Side-chain changes in an antibody against a Bacillota peptidase-domain protein

The target was the peptidase S24/S26A/S26B/S26C domain-containing protein from Bacillota.

Target sequence: MNYDYEGKENAITAEHLKNGEVCKVIGFGQSMSPILKSGQPVICEPVTEETDLKKNDIVLCKVKGKYYLHKISAIKNGVSYQISNNHGHVNGTISRNNIYGKVIEIL

Starting antibody Fv, with VH and VL each numbered sequentially: VH: QVQLVQSGAEVKKPGASVKVSCKASGYDFQGRNVHWVRQAPGQGLEWMGWIFAYNGRANYAQKVQGRVTMTADTSTSTAYMDLRSLRSDDTAVYYCARGILLSALDVWGQGTTVTVSS VL: DIVMTQTPLSLSVTPGQPASISCKSSQSLVDYLGNNYLYWYLQKPGQPPQLLIYEASKRASGVPDRFSGSGSGTDFTLKISRVEAEDVGIYYCMQGLRRRATFGQGTKVEIK

Computed backbone of the complex, before any changes:
């Protein structure tokens, strides 16, 4: 079971993050256990060109048309970000343009 | 019971550094932010920064940017604030506080008095 | 940085009478879901600050219901319906919307 945010709410949240708003984000499922529990809210700040993104950061992002609240498992050539759950399953590799928010607090 | 216990008072000369510790107990230290707030004698509260213990990264107030380093040791549940190049106007009580919802500072340490004098 | 402006800076109140403190932010603190990243603290004499109100209007645990917060966006108010002797101290608003939090200047509340 993956820790996924519902696509409709994720698209709305992604738009607000793109507009520079801090957002409370809630994901469900077990894919991010034990770091995130199902239904556990987090606070995301917007990702901009100046945002420092590193391995193990938890991000709200879009991979192959689906939204995820998952971690950066690798950064390739400084421009490509591999996204995976907390159990080793890789969702894909994306550019920064598909990373909308970075978790800065786990509630 | 959630508790933050700070290190003891410090007396320093201008140009020195000070490192204040803040030991947390009773909650999941890794998931929360620890804020540092100072208060000069007779003055209001001044926010200095916060650290997110999960990733060890901090955000600093503009006034102290470049002079402060905040760290967290998750193995000991202890946050640290290191302020360098001290000046007399750094004389203050320094508080740590647990953040929830970014800046709801719901539990505070007892404060650490730092005096900077010639 | 977001500037927080409190008024008044000092308030002298007859016991049992209401008090009201205003806090204005230089930028909106509300998100699209209506969450306001605005907080109120009380610092009693000789004590660390304590949280009174979070998210503009929610009382922290153990805070009496005579304290209430209101407002949204840029204009916020803390009200004490009946001031008691234990309410003496300095009240601070604080924003925490962005990477860098900021406090207001404080409002000293005294009993006449």
């Amino acid at each position: 079971m993956n820790y996924d945010y519902e696509g409709k709410e994720n698209a709305i949240t992604a738009e607000h993050l793109k507009n520079g708003e801090v957002c409370k984000v809630i994901g469900f499922g077990q894919s991010m256990s034990p770091i995130l529990k199902s239904g556990q809210p987090v606070i995301c700040e917007p990702v901009t060109e100046e945002t420092d993104l590193k391995k193990n950061d938890i991000v709200l992002c879009k991979v192959k048309g689906k939204y995820y609240l998952h971690k950066i498992s690798a950064i390739k050539n400084g421009v490509s970000y591999q996204i995976s759950n907390n159990h080793g399953h890789v969702n894909g590799t994306i550019s920064r343009n598909n990373i909308y928010g970075k978790v800065i607090e786990i509630l | 019971q959630v508790q933050l216990v700070q290190s003891g008072a410090e007396v320093k000369k201008p140009g020195a550094s000070v490192k204040v510790s803040c030991k947390a107990s009773g909650y999941d230290f890794q998931g929360r932010n620890v804020h540092w707030v100072r208060q000069a004698p007779g003055q209001g509260l001044e926010w200095m920064g916060w650290i997110f213990a999960y990733n060890g990264r901090a955000n600093y107030a503009q006034k102290v940017q470049g002079r402060v380093t905040m760290t967290a040791d998750t193995s000991t549940s202890t946050a640290y604030m290191d302020l360098r190049s001290l000046r007399s106007d750094d004389t203050a009580v320094y508080y740590c506080a647990r953040g929830i919802l970014l800046s709801a500072l719901d539990v505070w340490g007892q404060g650490t008095t730092v005096t900077v004098s010639s | 940085d977001i500037v927080m402006t409190q008024t008044p800076l000092s308030l002298s109140v007859t016991p049992g009478q209401p008090a009201s403190i205003s806090c204005k932010s230089s930028q909106s603190l509300v998100d699209y879901l209506g969450n306001n990243y605005l907080y109120w603290y009380l610092q009693k004499p000789g004590q660390p600050p304590q949280l009174l109100i979070y998210e503009a209007s929610k009382r922290a645990s153990g805070v009496p219901d005579r304290f209430s917060g209101s407002g949204s966006g840029t204009d916020f108010t803390l009200k004490i319906s009946r001031v008691e002797a234990e309410d003496v101290g300095i009240y601070y608003c604080m924003q925490g919307l962005r990477r860098r939090a900021t406090f207001g200047q404080g409002t000293k509340v005294e009993i006449k």

All structures and outcomes described here were predicted by computer, and none was measured.

The first design carried VH G31A, and its predicted binding was far weaker than that of the start. In CDR-H1, G31 had made a backbone-to-backbone hydrogen bond with target I106. Alanine retains the atoms for that bond, yet the antibody could no longer be placed reliably on the target, so the contacts left the loss unexplained. The start remained the best design so far.

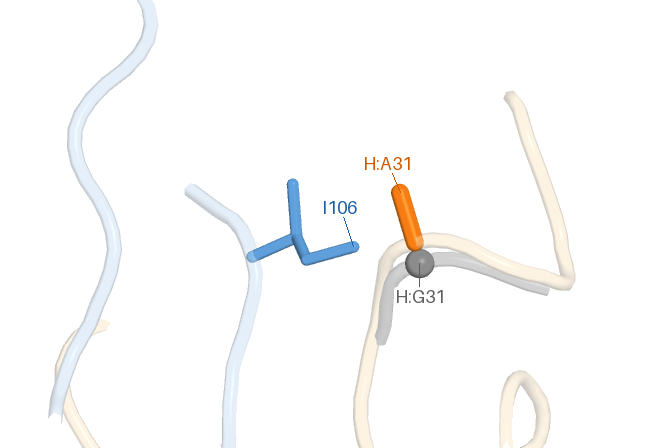
VH G31A beside target I106, with the old side chain in gray, the new one in orange and the target in blue. Only one of the repeated predictions is pictured each time, with dashes for its possible hydrogen bonds; only those that persist from model to model count as bonds in the text.

Pairing VH N33L with VL Y32F was expected to hurt badly. VH N33 had hydrogen-bonded to the backbone of target I104, while VL Y32 lay against target H16 and C23 and made a backbone hydrogen bond with E21. No dependable complex emerged. A leucine side chain cannot hydrogen-bond, which offered one possible cause, but the two effects could not be separated. Neither change was kept.

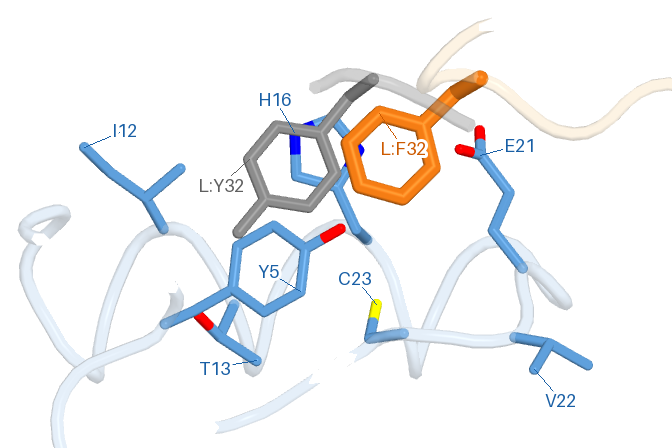
VL Y32F among target residues including H16, E21, V22 and C23.

The next design, VH G31T, came out far behind the start in the prediction and was set aside. As with alanine, its placement was too uncertain to show what became of the backbone bond to target I106.

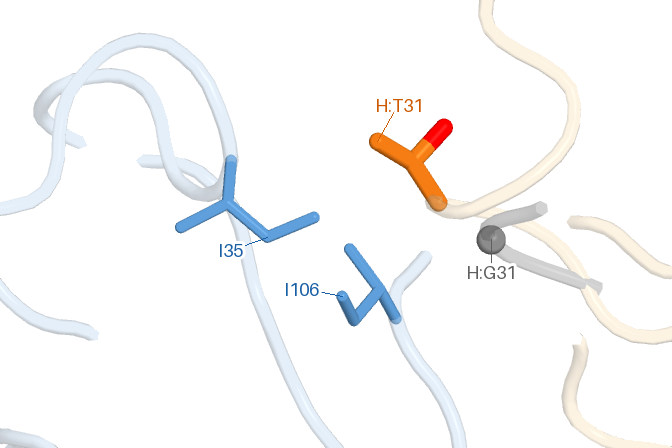
VH G31T with target I35 and I106.

VH N33Y was predicted to destabilize the complex severely, and it was dropped. The modelled arrangement was unreliable, but a plausible reading is that the small asparagine amide fitted closely against the backbone of target I104, where a bulky ring could not reproduce its hydrogen bond.

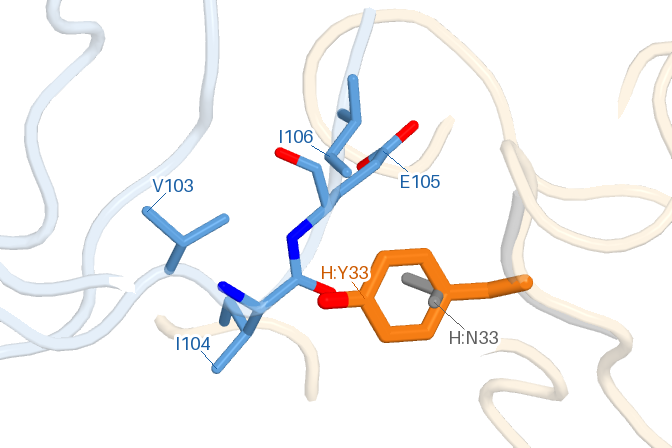
VH N33Y overlaid on the earlier design's pose, with target V103 through I106.

With VL E55D, predicted binding was much weaker than for the start. In CDR-L2, E55 had formed a salt bridge with target K24. Aspartate has the same charge but is one methylene shorter, so it may have lacked the reach, although there was no trustworthy structure to confirm this. Glutamate stayed.

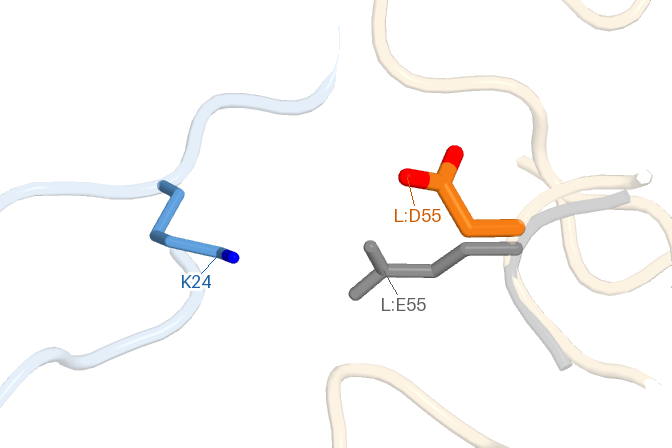
VL E55D overlaid on the earlier design's pose, beside target K24.

A design combining VH I100N and VL R98K fell far behind in the prediction and was discarded. VH I100 had only grazed target E105 and L107, and VL R98 had made similarly faint contact with target G20, E21 and V22. The variant found no convincing position on the target, and such light contacts did not explain so large a loss.

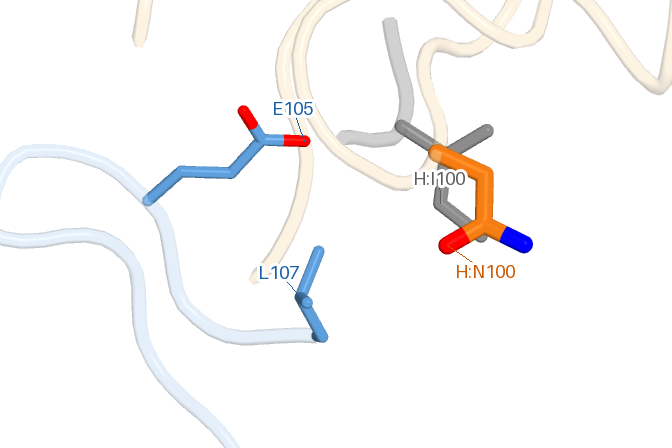
VH I100N with target E105 and L107.

VH N33D together with VL R99Y was expected to hurt greatly, leaving the start in place. The first change put a charge where an amide had bonded to the backbone of target I104. The second removed an arginine that had formed a salt bridge with target E45 while sitting near the like charge of K102. With the binding geometry unresolved, neither could be singled out as the cause.

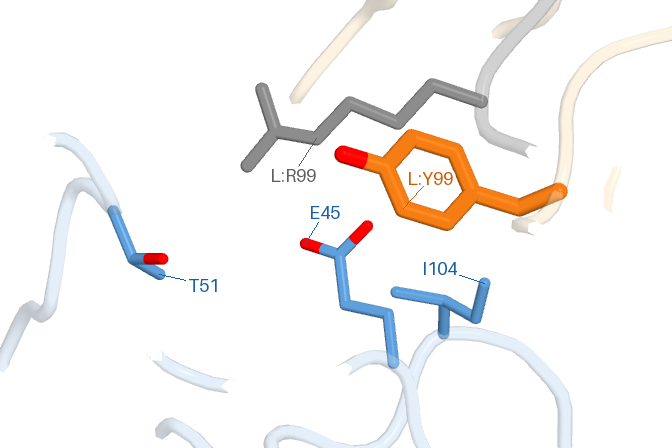
VL R99Y overlaid on the earlier design's pose, with target E45, T51 and I104.

VH S103F, in CDR-H3, was predicted to stabilize the complex, and this became the best design so far. Neither serine nor phenylalanine touched the target consistently. Elsewhere, the hydrogen bonds from VH R32 to target I106 and from VL Y32 to target E21 disappeared, so the contacts did not account for the gain. The ring may have helped support the loop from within the antibody.

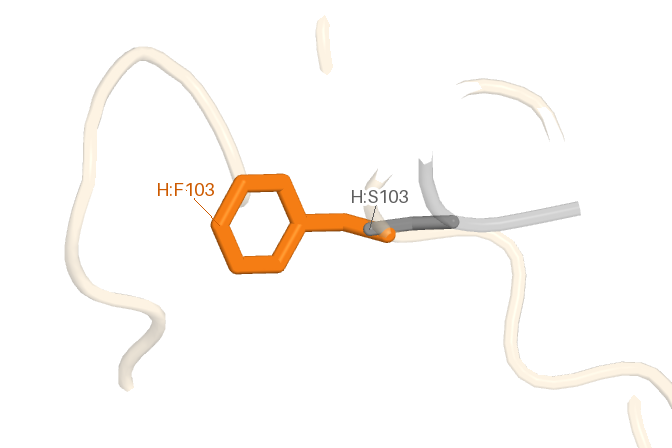
VH S103F, with no target residue near enough to be drawn.

Adding VH N33Y and VL Y32S to that design made predicted binding far weaker, and both were rejected. The pair removed the amide that bonded to the backbone of target I104 and the ring that rested on target H16 and E21, and it yielded no credible complex. VH N33Y had already done poorly alone, so this said little about the serine.

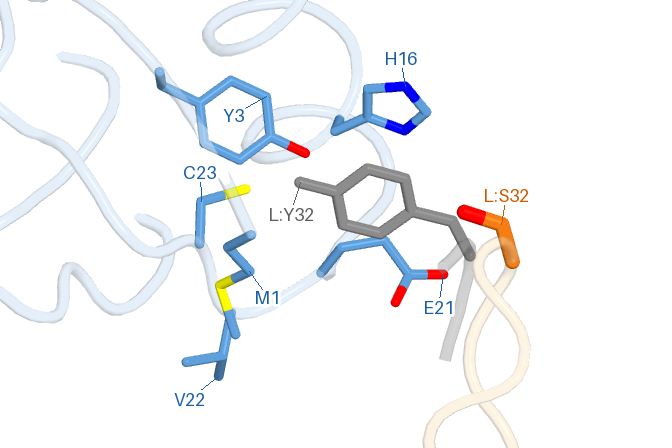
VL Y32S overlaid on the earlier design's pose, near target residues including H16, E21 and C23.

VH L101K left predicted binding about the same. Lysine preserved the backbone hydrogen bond to target E105 but gave up leucine's packing against target L107. Meanwhile, VH N33 gained a hydrogen bond to E105 and VH L102 packed against it, which may have offset the loss. Backbone bonds can survive a large change in side-chain chemistry, as this one did. Leucine was retained.

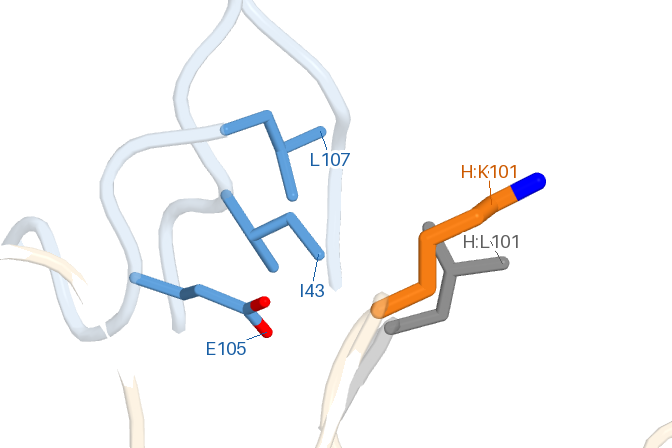
VH L101K with target I43, E105 and L107.

The CDR-H2 pair VH F52I and VH R57D came out behind in the prediction and was not kept. VH F52 had covered target V103 through I106, whereas isoleucine reached only I104. VH R57 had formed salt bridges with target D52 and D57 while lying near the positive K54 and K102. Aspartate reversed this, pairing with those lysines but sitting near the negative target D57.

The antibody also shifted. VH Y54 traded its hydrogen bond to the backbone of target N56 for bonds to I58 and V103, and both VH N33 and VH W50 lost their hold on target I104. The new salt bridges apparently could not make up for the disturbed strand contacts, though the share of each change was unknown.

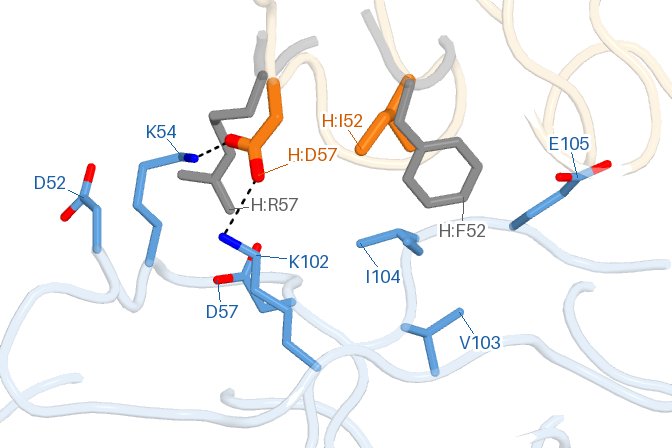
VH F52I and VH R57D with target D52, K54, D57 and K102 through E105.

VH I100R finished about level with the best design so far in the prediction and was not adopted. Arginine, like isoleucine, only brushed target E105. Placing a positive residue near a negative one was not enough to create a salt bridge.

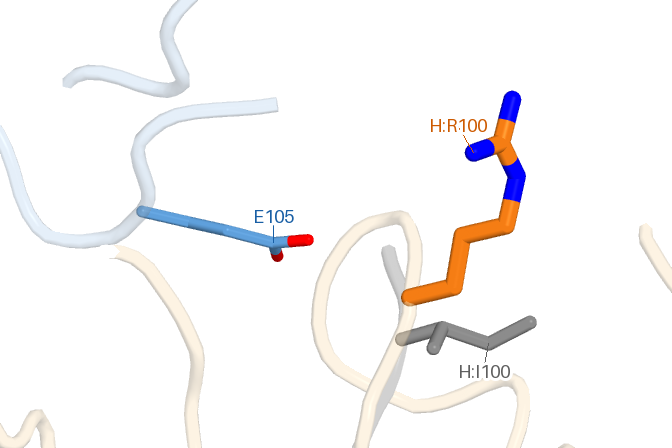
VH I100R beside target E105.

VH F52W was predicted to destabilize the complex greatly, so phenylalanine stayed. Its ring had lain across target V103 through I106, while the tryptophan variant had no well-defined binding position. The larger double ring may not have fitted the space against this strand.

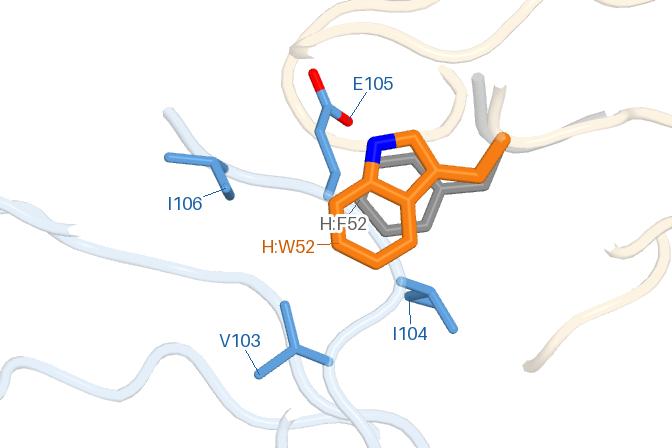
VH F52W with target V103, I104, E105 and I106.

For VL L33Y, the prediction was essentially unchanged. Leucine had made no lasting contact, whereas tyrosine lay against target N2 and H16 and hydrogen-bonded to H16. VH L102 also gained packing on target E105. The added contacts brought no clear advantage, and the change was not carried forward.

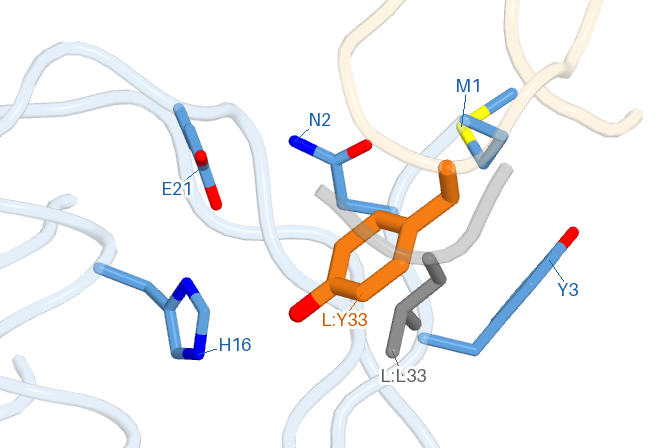
VL L33Y with target M1, N2, Y3, H16 and E21.

VL R99S strengthened predicted binding and joined VH S103F in the best design so far. The arginine's salt bridge to target E45 was lost, and serine only skimmed target V22, E45 and I104. However, VH R57 took over the pairing with E45, leaving target D57 and the like-charged K54, while VH N55 gained a hydrogen bond to target D57. Removing one arginine seems to have freed a more favorable place for another.

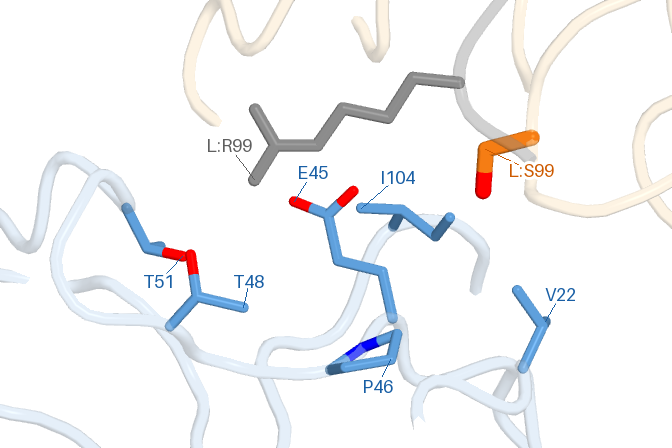
VL R99S among target residues including V22, E45 and I104.

The combination of VH G31T and VL Y37K came out ahead in the prediction, and both changes were kept. Threonine maintained the backbone bond with target I106 and added packing against it. VL Y37 had lightly touched target V22, and lysine made no consistent contact. Elsewhere, VH R32 gained packing on target E105, and VL Y32 gained a hydrogen bond to the backbone of target K24.

VH G31T alone had fared very poorly in the starting antibody, so its effect appeared to depend on the surrounding sequence. Whether VH S103F, VL R99S or VL Y37K made the difference could not be determined.

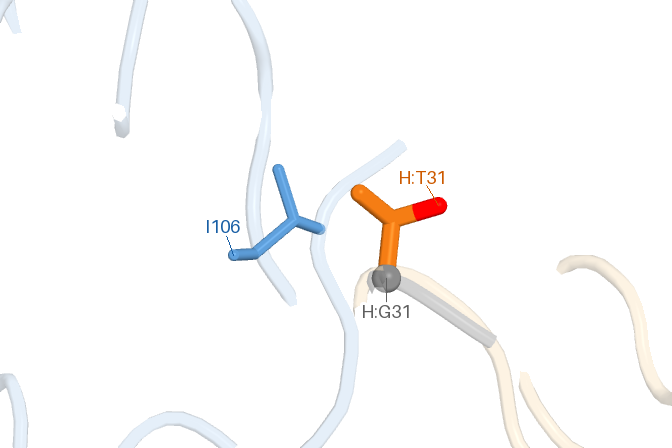
VH G31T beside target I106.

Built on that design, VH L102T was expected to hurt, and it was not kept. Threonine preserved the backbone hydrogen bond to target E105 and added another bond to the same residue, but it lost leucine's packing on target I104. The hydrophobic contact was probably worth more than a polar bond that had to compete with water.

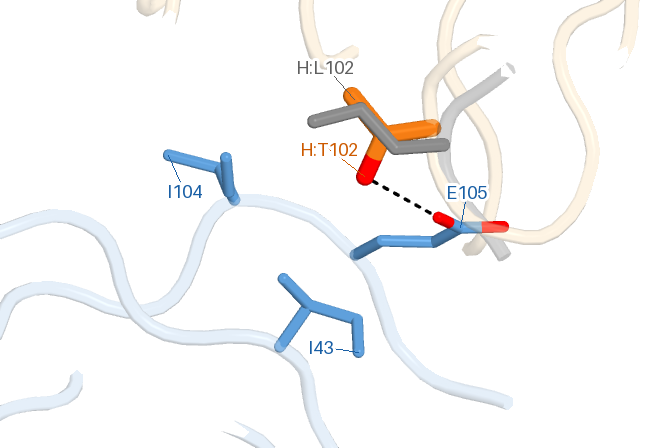
VH L102T with target I43, I104 and E105.

The best design overall carried VH G31T, VH S103F, VL Y37K and VL R99S. Its predicted binding was far stronger than that of the start, and its interface was modelled with confidence.

Final sequence: VH: QVQLVQSGAEVKKPGASVKVSCKASGYDFQTRNVHWVRQAPGQGLEWMGWIFAYNGRANYAQKVQGRVTMTADTSTSTAYMDLRSLRSDDTAVYYCARGILLFALDVWGQGTTVTVSS VL: DIVMTQTPLSLSVTPGQPASISCKSSQSLVDYLGNNKLYWYLQKPGQPPQLLIYEASKRASGVPDRFSGSGSGTDFTLKISRVEAEDVGIYYCMQGLRSRATFGQGTKVEIK

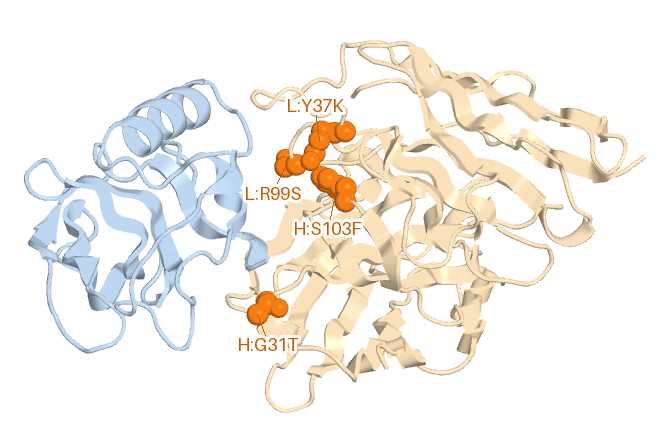
The whole final complex, with the target in pale blue, the antibody in pale orange and the side chains that differ from the start as orange spheres.

Overall, the predictions favored an antibody that gripped the target's C-terminal strand, V103 through I106, with both backbone hydrogen bonds and hydrophobic packing. VH T31, R32, N33, L101 and L102 supplied the bonds, while VH W50, F52 and L102 gathered around target I104. The preferred side chains were a small amide at VH 33, a single aromatic ring at VH 52 and a hydrophobic leucine at VH 102. Phenylalanine was favored at VH 103 without steady target contact, and threonine at VH 31 only alongside the other retained changes. VH 100 and 101 each tolerated a long, positive side chain without benefit.

Around that strand, the predictions favored glutamate at VL 55, which had paired with target K24 at the start, and a small serine at VL 99, leaving target E45 to VH R57. Tyrosine at VL 32 covered target H16, E21 and C23, although it was never changed alone. The changes to avoid, by these predictions, were replacing VH N33, enlarging VH F52, shortening VL E55 and trading packing on target I104 for an extra polar contact.